A nanobody against dihydrofolate reductase

The target is dihydrofolate reductase from unclassified Queuovirinae: MARPTVKAIVGVGNQGQIGLGTGLPWRSPEDLQFFKRETMGAVCIAGWKTFHSLPTLAGRSVALDPTDVSPEEVVGVFNDRQEIYIIGGAKTYERYAHLIDVWIISRVNFDGMADTYFDYSLLNCAGGHVTKSCHWPPFKEGNEDAKEN

The starting nanobody, numbered sequentially along its chain: QVQLVESGGGLVQAGGSLRLSCAASGRTSGILRMGWFRQAQGKEREFVATIRWYSGKTYYTNSVKGRFTISRDDATNTVYLQMNSLKPEDTAIYYCAALVLNVGSNPEDLGPRYYWGQGTQVTVSS

Predicted complex (target, then binder):
Amino acid sequence: MARPTVKAIVGVGNQGQIGLGTGLPWRSPEDLQFFKRETMGAVCIAGWKTFHSLPTLAGRSVALDPTDVSPEEVVGVFNDRQEIYIIGGAKTYERYAHLIDVWIISRVNFDGMADTYFDYSLLNCAGGHVTKSCHWPPFKEGNEDAKEN
Amino acid sequence: QVQLVESGGGLVQAGGSLRLSCAASGRTSGILRMGWFRQAQGKEREFVATIRWYSGKTYYTNSVKGRFTISRDDATNTVYLQMNSLKPEDTAIYYCAALVLNVGSNPEDLGPRYYWGQGTQVTVSS
């Protein structure tokens, strides 16, 4: 009856940006491809906003986070899995913070406007039960969005 | 995608006992909670008891606390309602319910859903 490893995956701009309106503040094919590679074959848990903004995710299974049900109950459904992913948004990361074993943070070279920001304090959750590690994909100024136009 | 089958209803004298059963079949891996609701003639359906599937934590409506006990058997995906010290006011159709987390690749068809049994009649006579 071992629970799955709970991973969170999030793309973050230079000032902590993670969302604008119903989507991402940026367009980054490399971040999308990284997300796809990391989550392939997995179950992904999404909050309402993120859930309704997603296209069909080929090769992955998605569940809407039922916010009137505890995060522990949701994770319990997946006790037969090796791992599951929390894919956002901000409130969902907060709800699951005390259960997240691994944070996968993708840095996006972006300085523009956003209305939703990553709360870095979640990496130090006071619950005392979160194992943290960060993944930063290689990123150089020469890989700016201007090359993708 | 989940079917629920109730049994155990019937006629009993006030002060008596009944045990209801509800077996879940189909895609049961997503069950979050199971429970019982009831509907008396001419009234709205009301909550009776629920159990959180993985933790075993239980909740009861106030009018049944101390008289009714909900329990489960993980191996058979079955929930039970032991009803003791029955009163005429407990007369109702009792419905089993399951709250299920649906998982898939098409977000437009997904989300938590309730599934319901057909109901079983419980009648408590004076």

All structures and binding outcomes described here are computed, and none is measured.

In the first trial, the Asn102Leu/Pro112Gln mutant is predicted to bind more avidly than the starting design. In CDR3, Pro112 rests against target Leu64 and Pro66, whereas glutamine keeps the Pro66 contact and hydrogen-bonds to target Asp68. Residue 102 only grazes the target in either form, and binder Tyr54 moves from target Val77 to Asn79. The new hydrogen bond may help, but neither swap is tested alone. Both enter the running best.

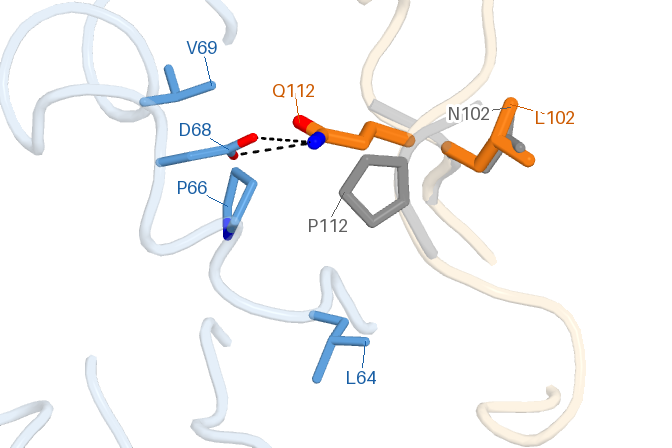
Asn102Leu/Pro112Gln, with old side chains in gray, new ones in orange, and target Leu64, Pro66, Asp68 and Val69 in blue. Dashes in these pictures mark polar contacts in a single prediction; only those that persist from model to model count as bonds in the text.

In the Arg33Tyr variant, predicted recognition is poorer than in the running best. The CDR1 arginine forms a salt bridge with Glu73 on a target helix, while the neutral tyrosine lies against target Val69. Binder Arg52 also loses its bridge to Glu73. New hydrogen bonds from binder Tyr54 and Ser55 to that glutamate apparently cannot replace the charge pairing.

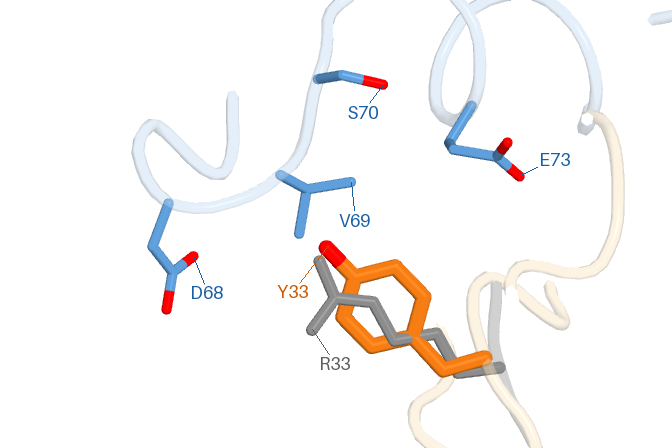
Arg33Tyr beside target Asp68, Val69, Ser70 and Glu73.

Variant Ile31Leu/Leu32Gln/Leu99Lys shows a large loss in computed affinity, and its placement on the target becomes uncertain. In the running best, Ile31 in CDR1 and Leu99 in CDR3 hardly reach the target, but Leu32 nestles against target Val69, Glu73 and Val77. A polar amide plausibly suits those valines poorly, although the added lysine could also contribute.

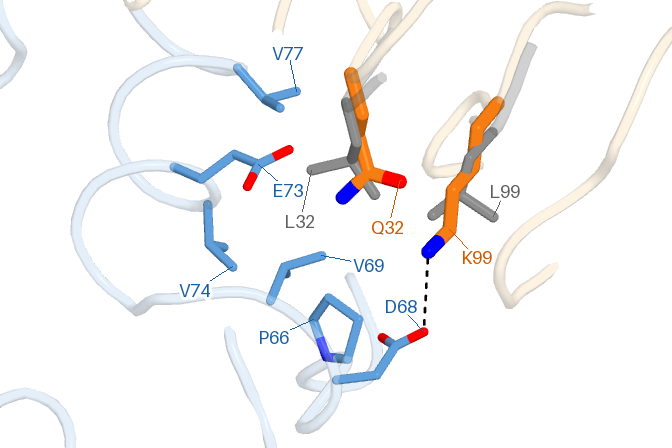
Leu32Gln and Leu99Lys with target Val69, Glu73 and Val77.

The Leu32Gln/Tyr54Ser/Ser105Lys variant's predicted affinity sinks far below the running best, with no reliable binding geometry. Leu32 again turns polar, CDR2 loses the ring that covers target Gly76 and Asn79, and CDR3 gains a positive charge where Ser105 brushes target Arg60. Any of these could hurt.

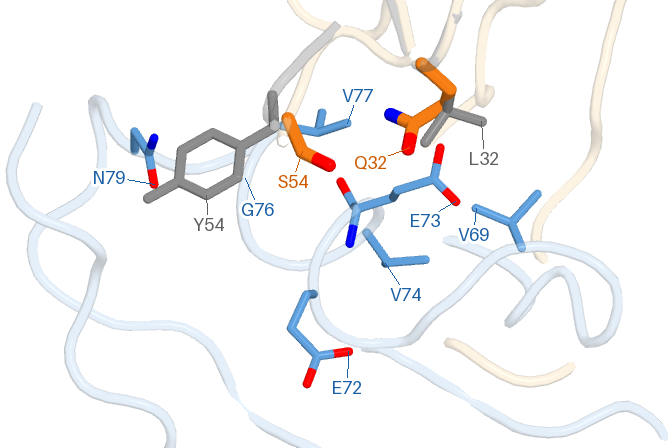
Leu32Gln and Tyr54Ser laid onto the earlier pose, near target Val69, Gly76, Val77 and Asn79.

The Ile31Phe/Gly111Tyr mutant is expected to bind less avidly than the running best. Binder residue 31 still only skims target Val77. In CDR3, Gly111 scarcely meets target Leu64, whereas tyrosine leans on target His52 and hydrogen-bonds to it. Binder Tyr114 also gains a hydrogen bond to target Asp68. The nanobody shifts, however, and the added contacts do not explain the decline.

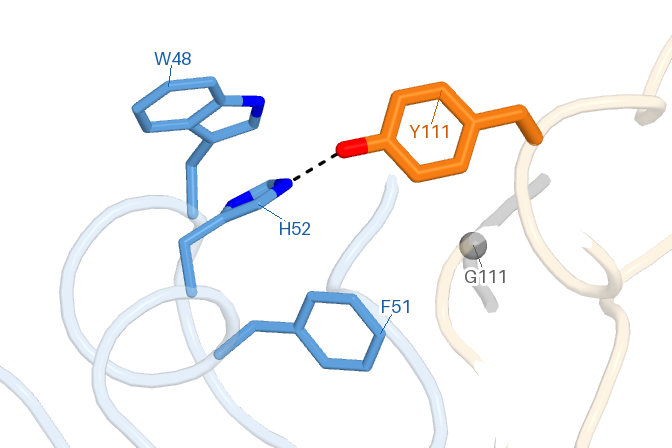
Gly111Tyr near target Trp48, Phe51 and His52, with the old binder laid onto the new pose.

In the Arg33Ile/Tyr54Gly/Glu108Met variant, modelled recognition is far poorer. Ile33 trades the salt bridge with target Glu73 for contact with Val69, Gly54 gives up the tyrosine's packing, and the marginal CDR3 residue 108 loses touch with target Phe51. The binder shifts, and its Leu102 gains a backbone hydrogen bond to target Leu64, which seems too little to offset the missing charge and ring.

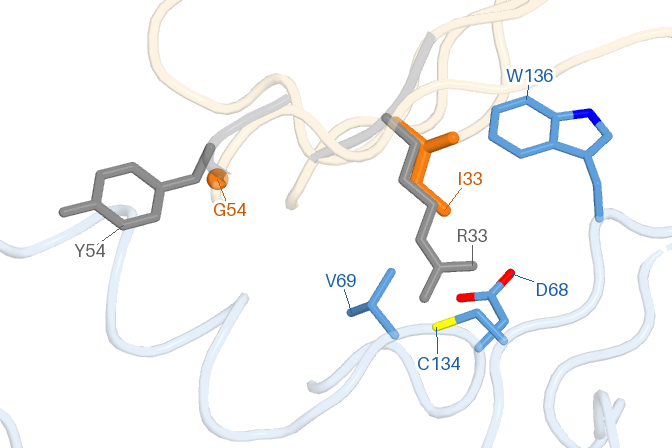
Arg33Ile and Tyr54Gly with target Asp68, Val69, Cys134 and Trp136, the old binder laid onto the new pose.

Variant Leu99Ile/Val103Asp shows a large loss in predicted affinity and yields no dependable complex. The swap at 99 is conservative and peripheral, but Val103 in CDR3 sits against target Ser61 and Phe78. The cost of stripping water from a carboxylate beside that phenyl ring is the likelier cause, though it is not isolated.

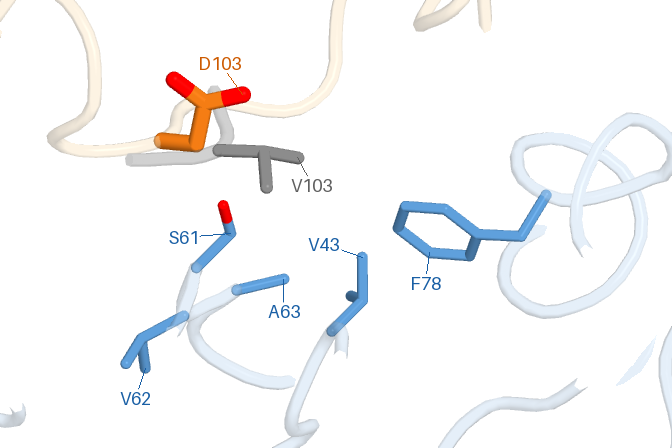
Val103Asp laid onto the earlier pose, near target Ser61, Ala63 and Phe78.

The Gly35Arg variant's computed affinity rises above the running best. Neither glycine nor arginine at this CDR1 position makes a lasting contact with the target, so the interface offers no explanation. The swap is carried forward.

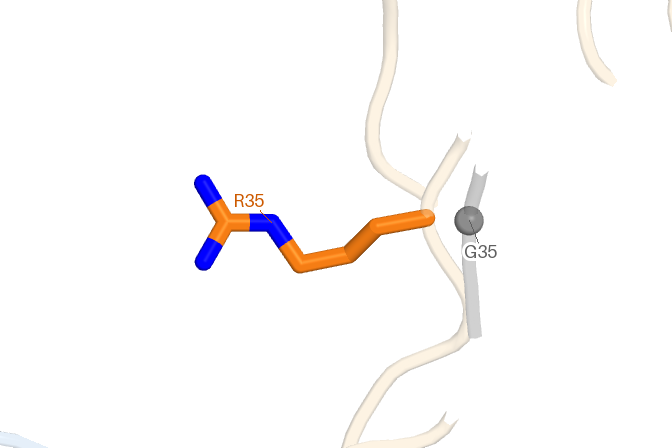
Gly35Arg, with no target residue close enough to be drawn.

The Gly30Ser/Arg52Lys/Pro107Gly mutant is predicted to bind more avidly than the running best. Residue 30 in CDR1 stays peripheral, and Lys52 in CDR2 preserves the packing and salt bridge with target Glu73. In CDR3, Gly107 gives up the proline's contact with target Phe51. Although a few other contacts lapse, binder Leu101 reaches target Val74, and binder Leu102 meets target Leu64 through both packing and a backbone hydrogen bond. A more flexible loop may settle better along the target strand, but the credit cannot be divided. All three swaps are kept.

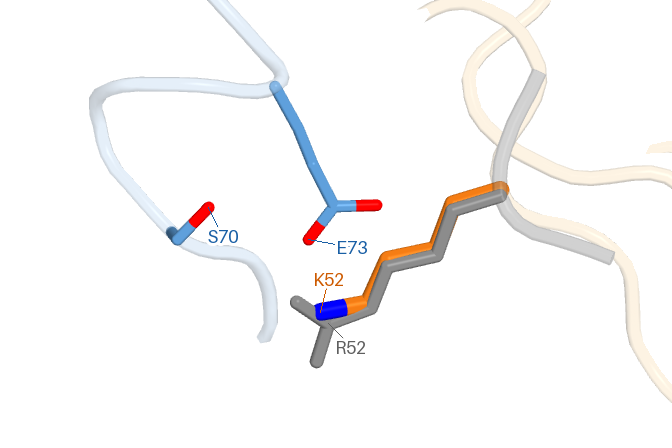
Arg52Lys beside target Ser70 and Glu73.

In the Ser30Arg/Gly107Leu variant, predicted recognition is poorer. Both positions previously make only glancing contact. Arg30 now lies on target Val77 and Phe78, hydrogen-bonds to the Val77 backbone and pairs with Asp80, but also approaches the like charge of target Arg81. Leu107 meets target Phe51. The binder shifts, losing contacts that include its backbone bond to target Leu64. Repulsion and displacement may together outweigh the gains.

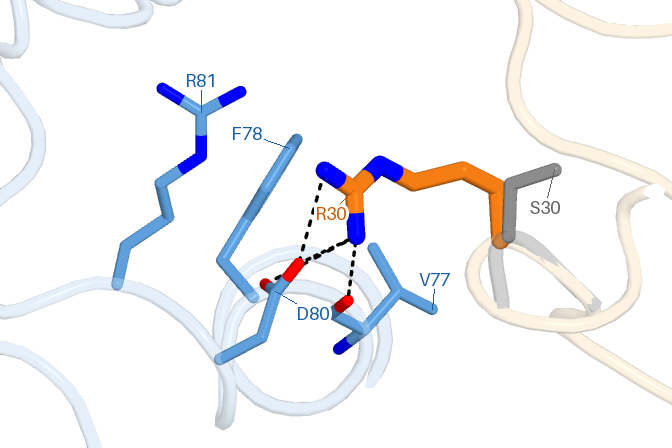
Ser30Arg near target Val77, Phe78, Asp80 and Arg81, with the old binder laid onto the new pose.

Variant Lys52Gly shows a loss in computed affinity. Glycine can supply neither the lysine's packing against target Glu73 nor its salt bridge. This lone swap suggests that a long, positive side chain is useful here.

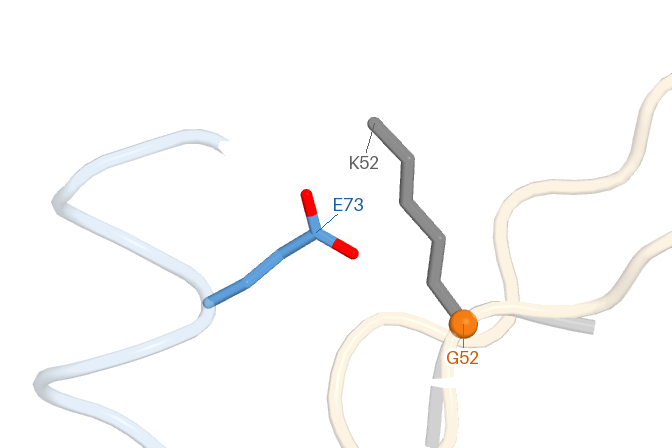
Lys52Gly beside target Glu73.

The Leu101Glu/Gly104Thr variant's predicted affinity falls far below the running best, and no convincing docking emerges. Leu101 in CDR3 had occupied a nonpolar patch formed by target Ala63, Pro66, Val74, Val77 and Phe78, while Gly104 had made a backbone hydrogen bond with target Val62. Glutamate is probably costly to bury there, and threonine may crowd the strand.

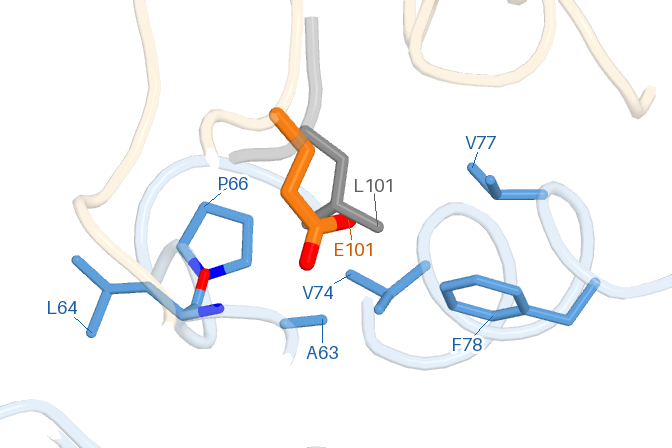
Leu101Glu laid onto the earlier pose, among target Ala63, Pro66, Val74, Val77 and Phe78.

The Leu101Lys mutant is expected to bind far less avidly than the running best. Replacing this leucine alone is enough to leave the binding geometry unresolved. Together with the glutamate trial, this suggests that the nonpolar patch rejects charge of either sign.

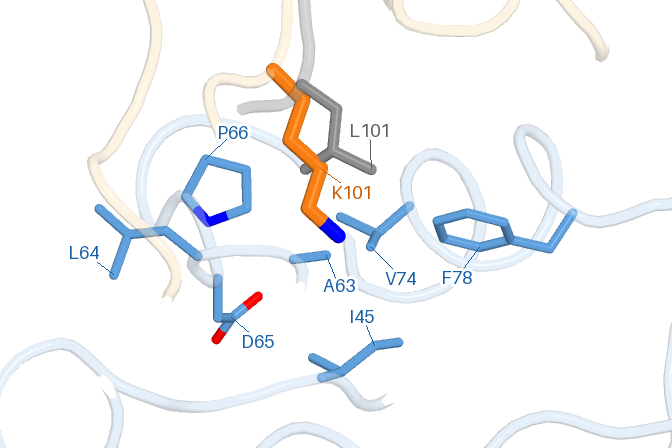
Leu101Lys laid onto the earlier pose, among target Ala63, Pro66, Val74 and Phe78.

In the Ser29Ala/Tyr54Leu variant, modelled recognition is far poorer. Residue 29 in CDR1 remains at the margin. Binder Tyr54 spans target Gly76 and Val77 in the running best, but leucine reaches only Gly76. In CDR3, Leu102 loses its packing with target Leu64, and Asn106 exchanges target Phe51 and Val62 for Thr56. The broad ring may matter more than hydrophobicity alone, although the two swaps are not separated.

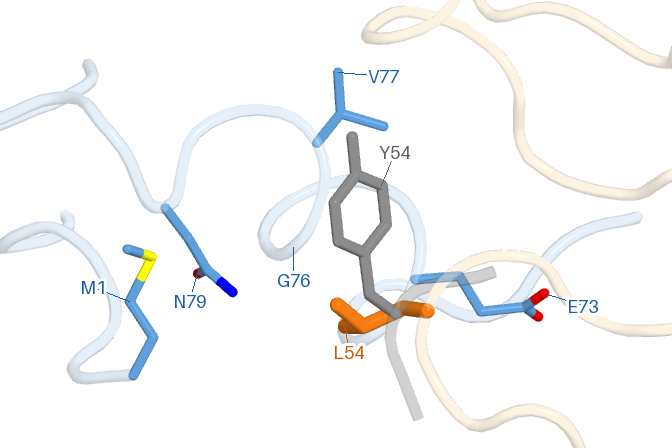
Tyr54Leu near target Glu73, Gly76, Val77 and Asn79.

Variant Leu32Val/Arg33His/Leu101Asn shows a large loss in predicted affinity and cannot be placed with confidence. It shortens the side chain facing target Val69 and Val77, offers target Glu73 a mostly neutral histidine in place of arginine, and presents an amide to the nonpolar patch. Each could contribute.

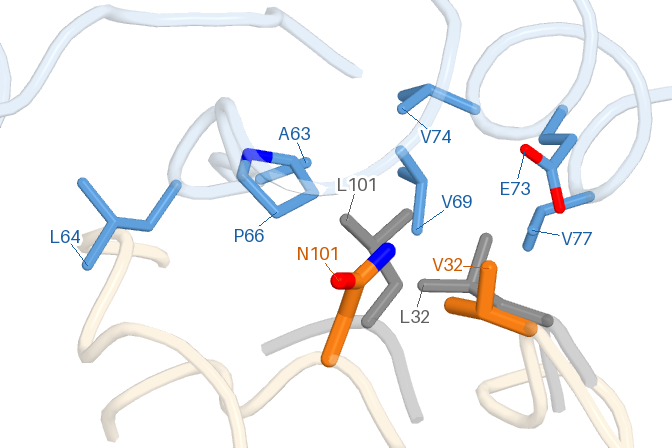
Leu101Asn and Leu32Val laid onto the earlier pose, near target Ala63, Pro66, Val69, Val74 and Val77.

The best design overall carries Gly30Ser/Gly35Arg/Arg52Lys/Asn102Leu/Pro107Gly/Pro112Gln and is predicted to bind far better than the start, with a confidently modelled interface: QVQLVESGGGLVQAGGSLRLSCAASGRTSSILRMRWFRQAQGKEREFVATIKWYSGKTYYTNSVKGRFTISRDDATNTVYLQMNSLKPEDTAIYYCAALVLLVGSNGEDLGQRYYWGQGTQVTVSS

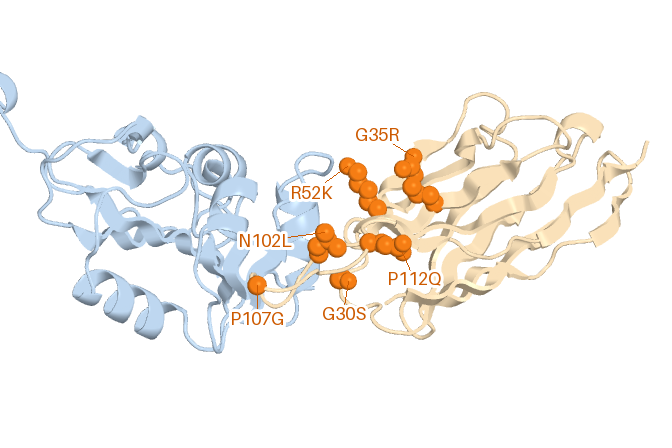
The whole final complex, with the target pale blue, the binder pale orange and side chains that differ from the start as orange spheres.

Against this target, the predictions favor nonpolar side chains at binder positions 32, 101 and 103, covering the surface around target Ala63, Val69, Val77 and Phe78, with the clearest evidence for Leu101. They favor positive partners for target Glu73, namely arginine at 33 and lysine or arginine at 52, and a tyrosine at 54 over target Gly76 and Val77. Binder residues 102 and 104 pair through their backbones with the target strand at Leu64 and Val62. The final model also places binder Asn106 and Leu110 on target Phe51 and pairs binder Arg113 with target Asp68, though no trial varies them.

The predictions disfavor charged or polar groups on the nonpolar surface, removal of either partner of Glu73, and replacement of Tyr54. They also suggest caution with bulky additions at the rim, where new contacts can come with a shifted binder and weaker predicted binding.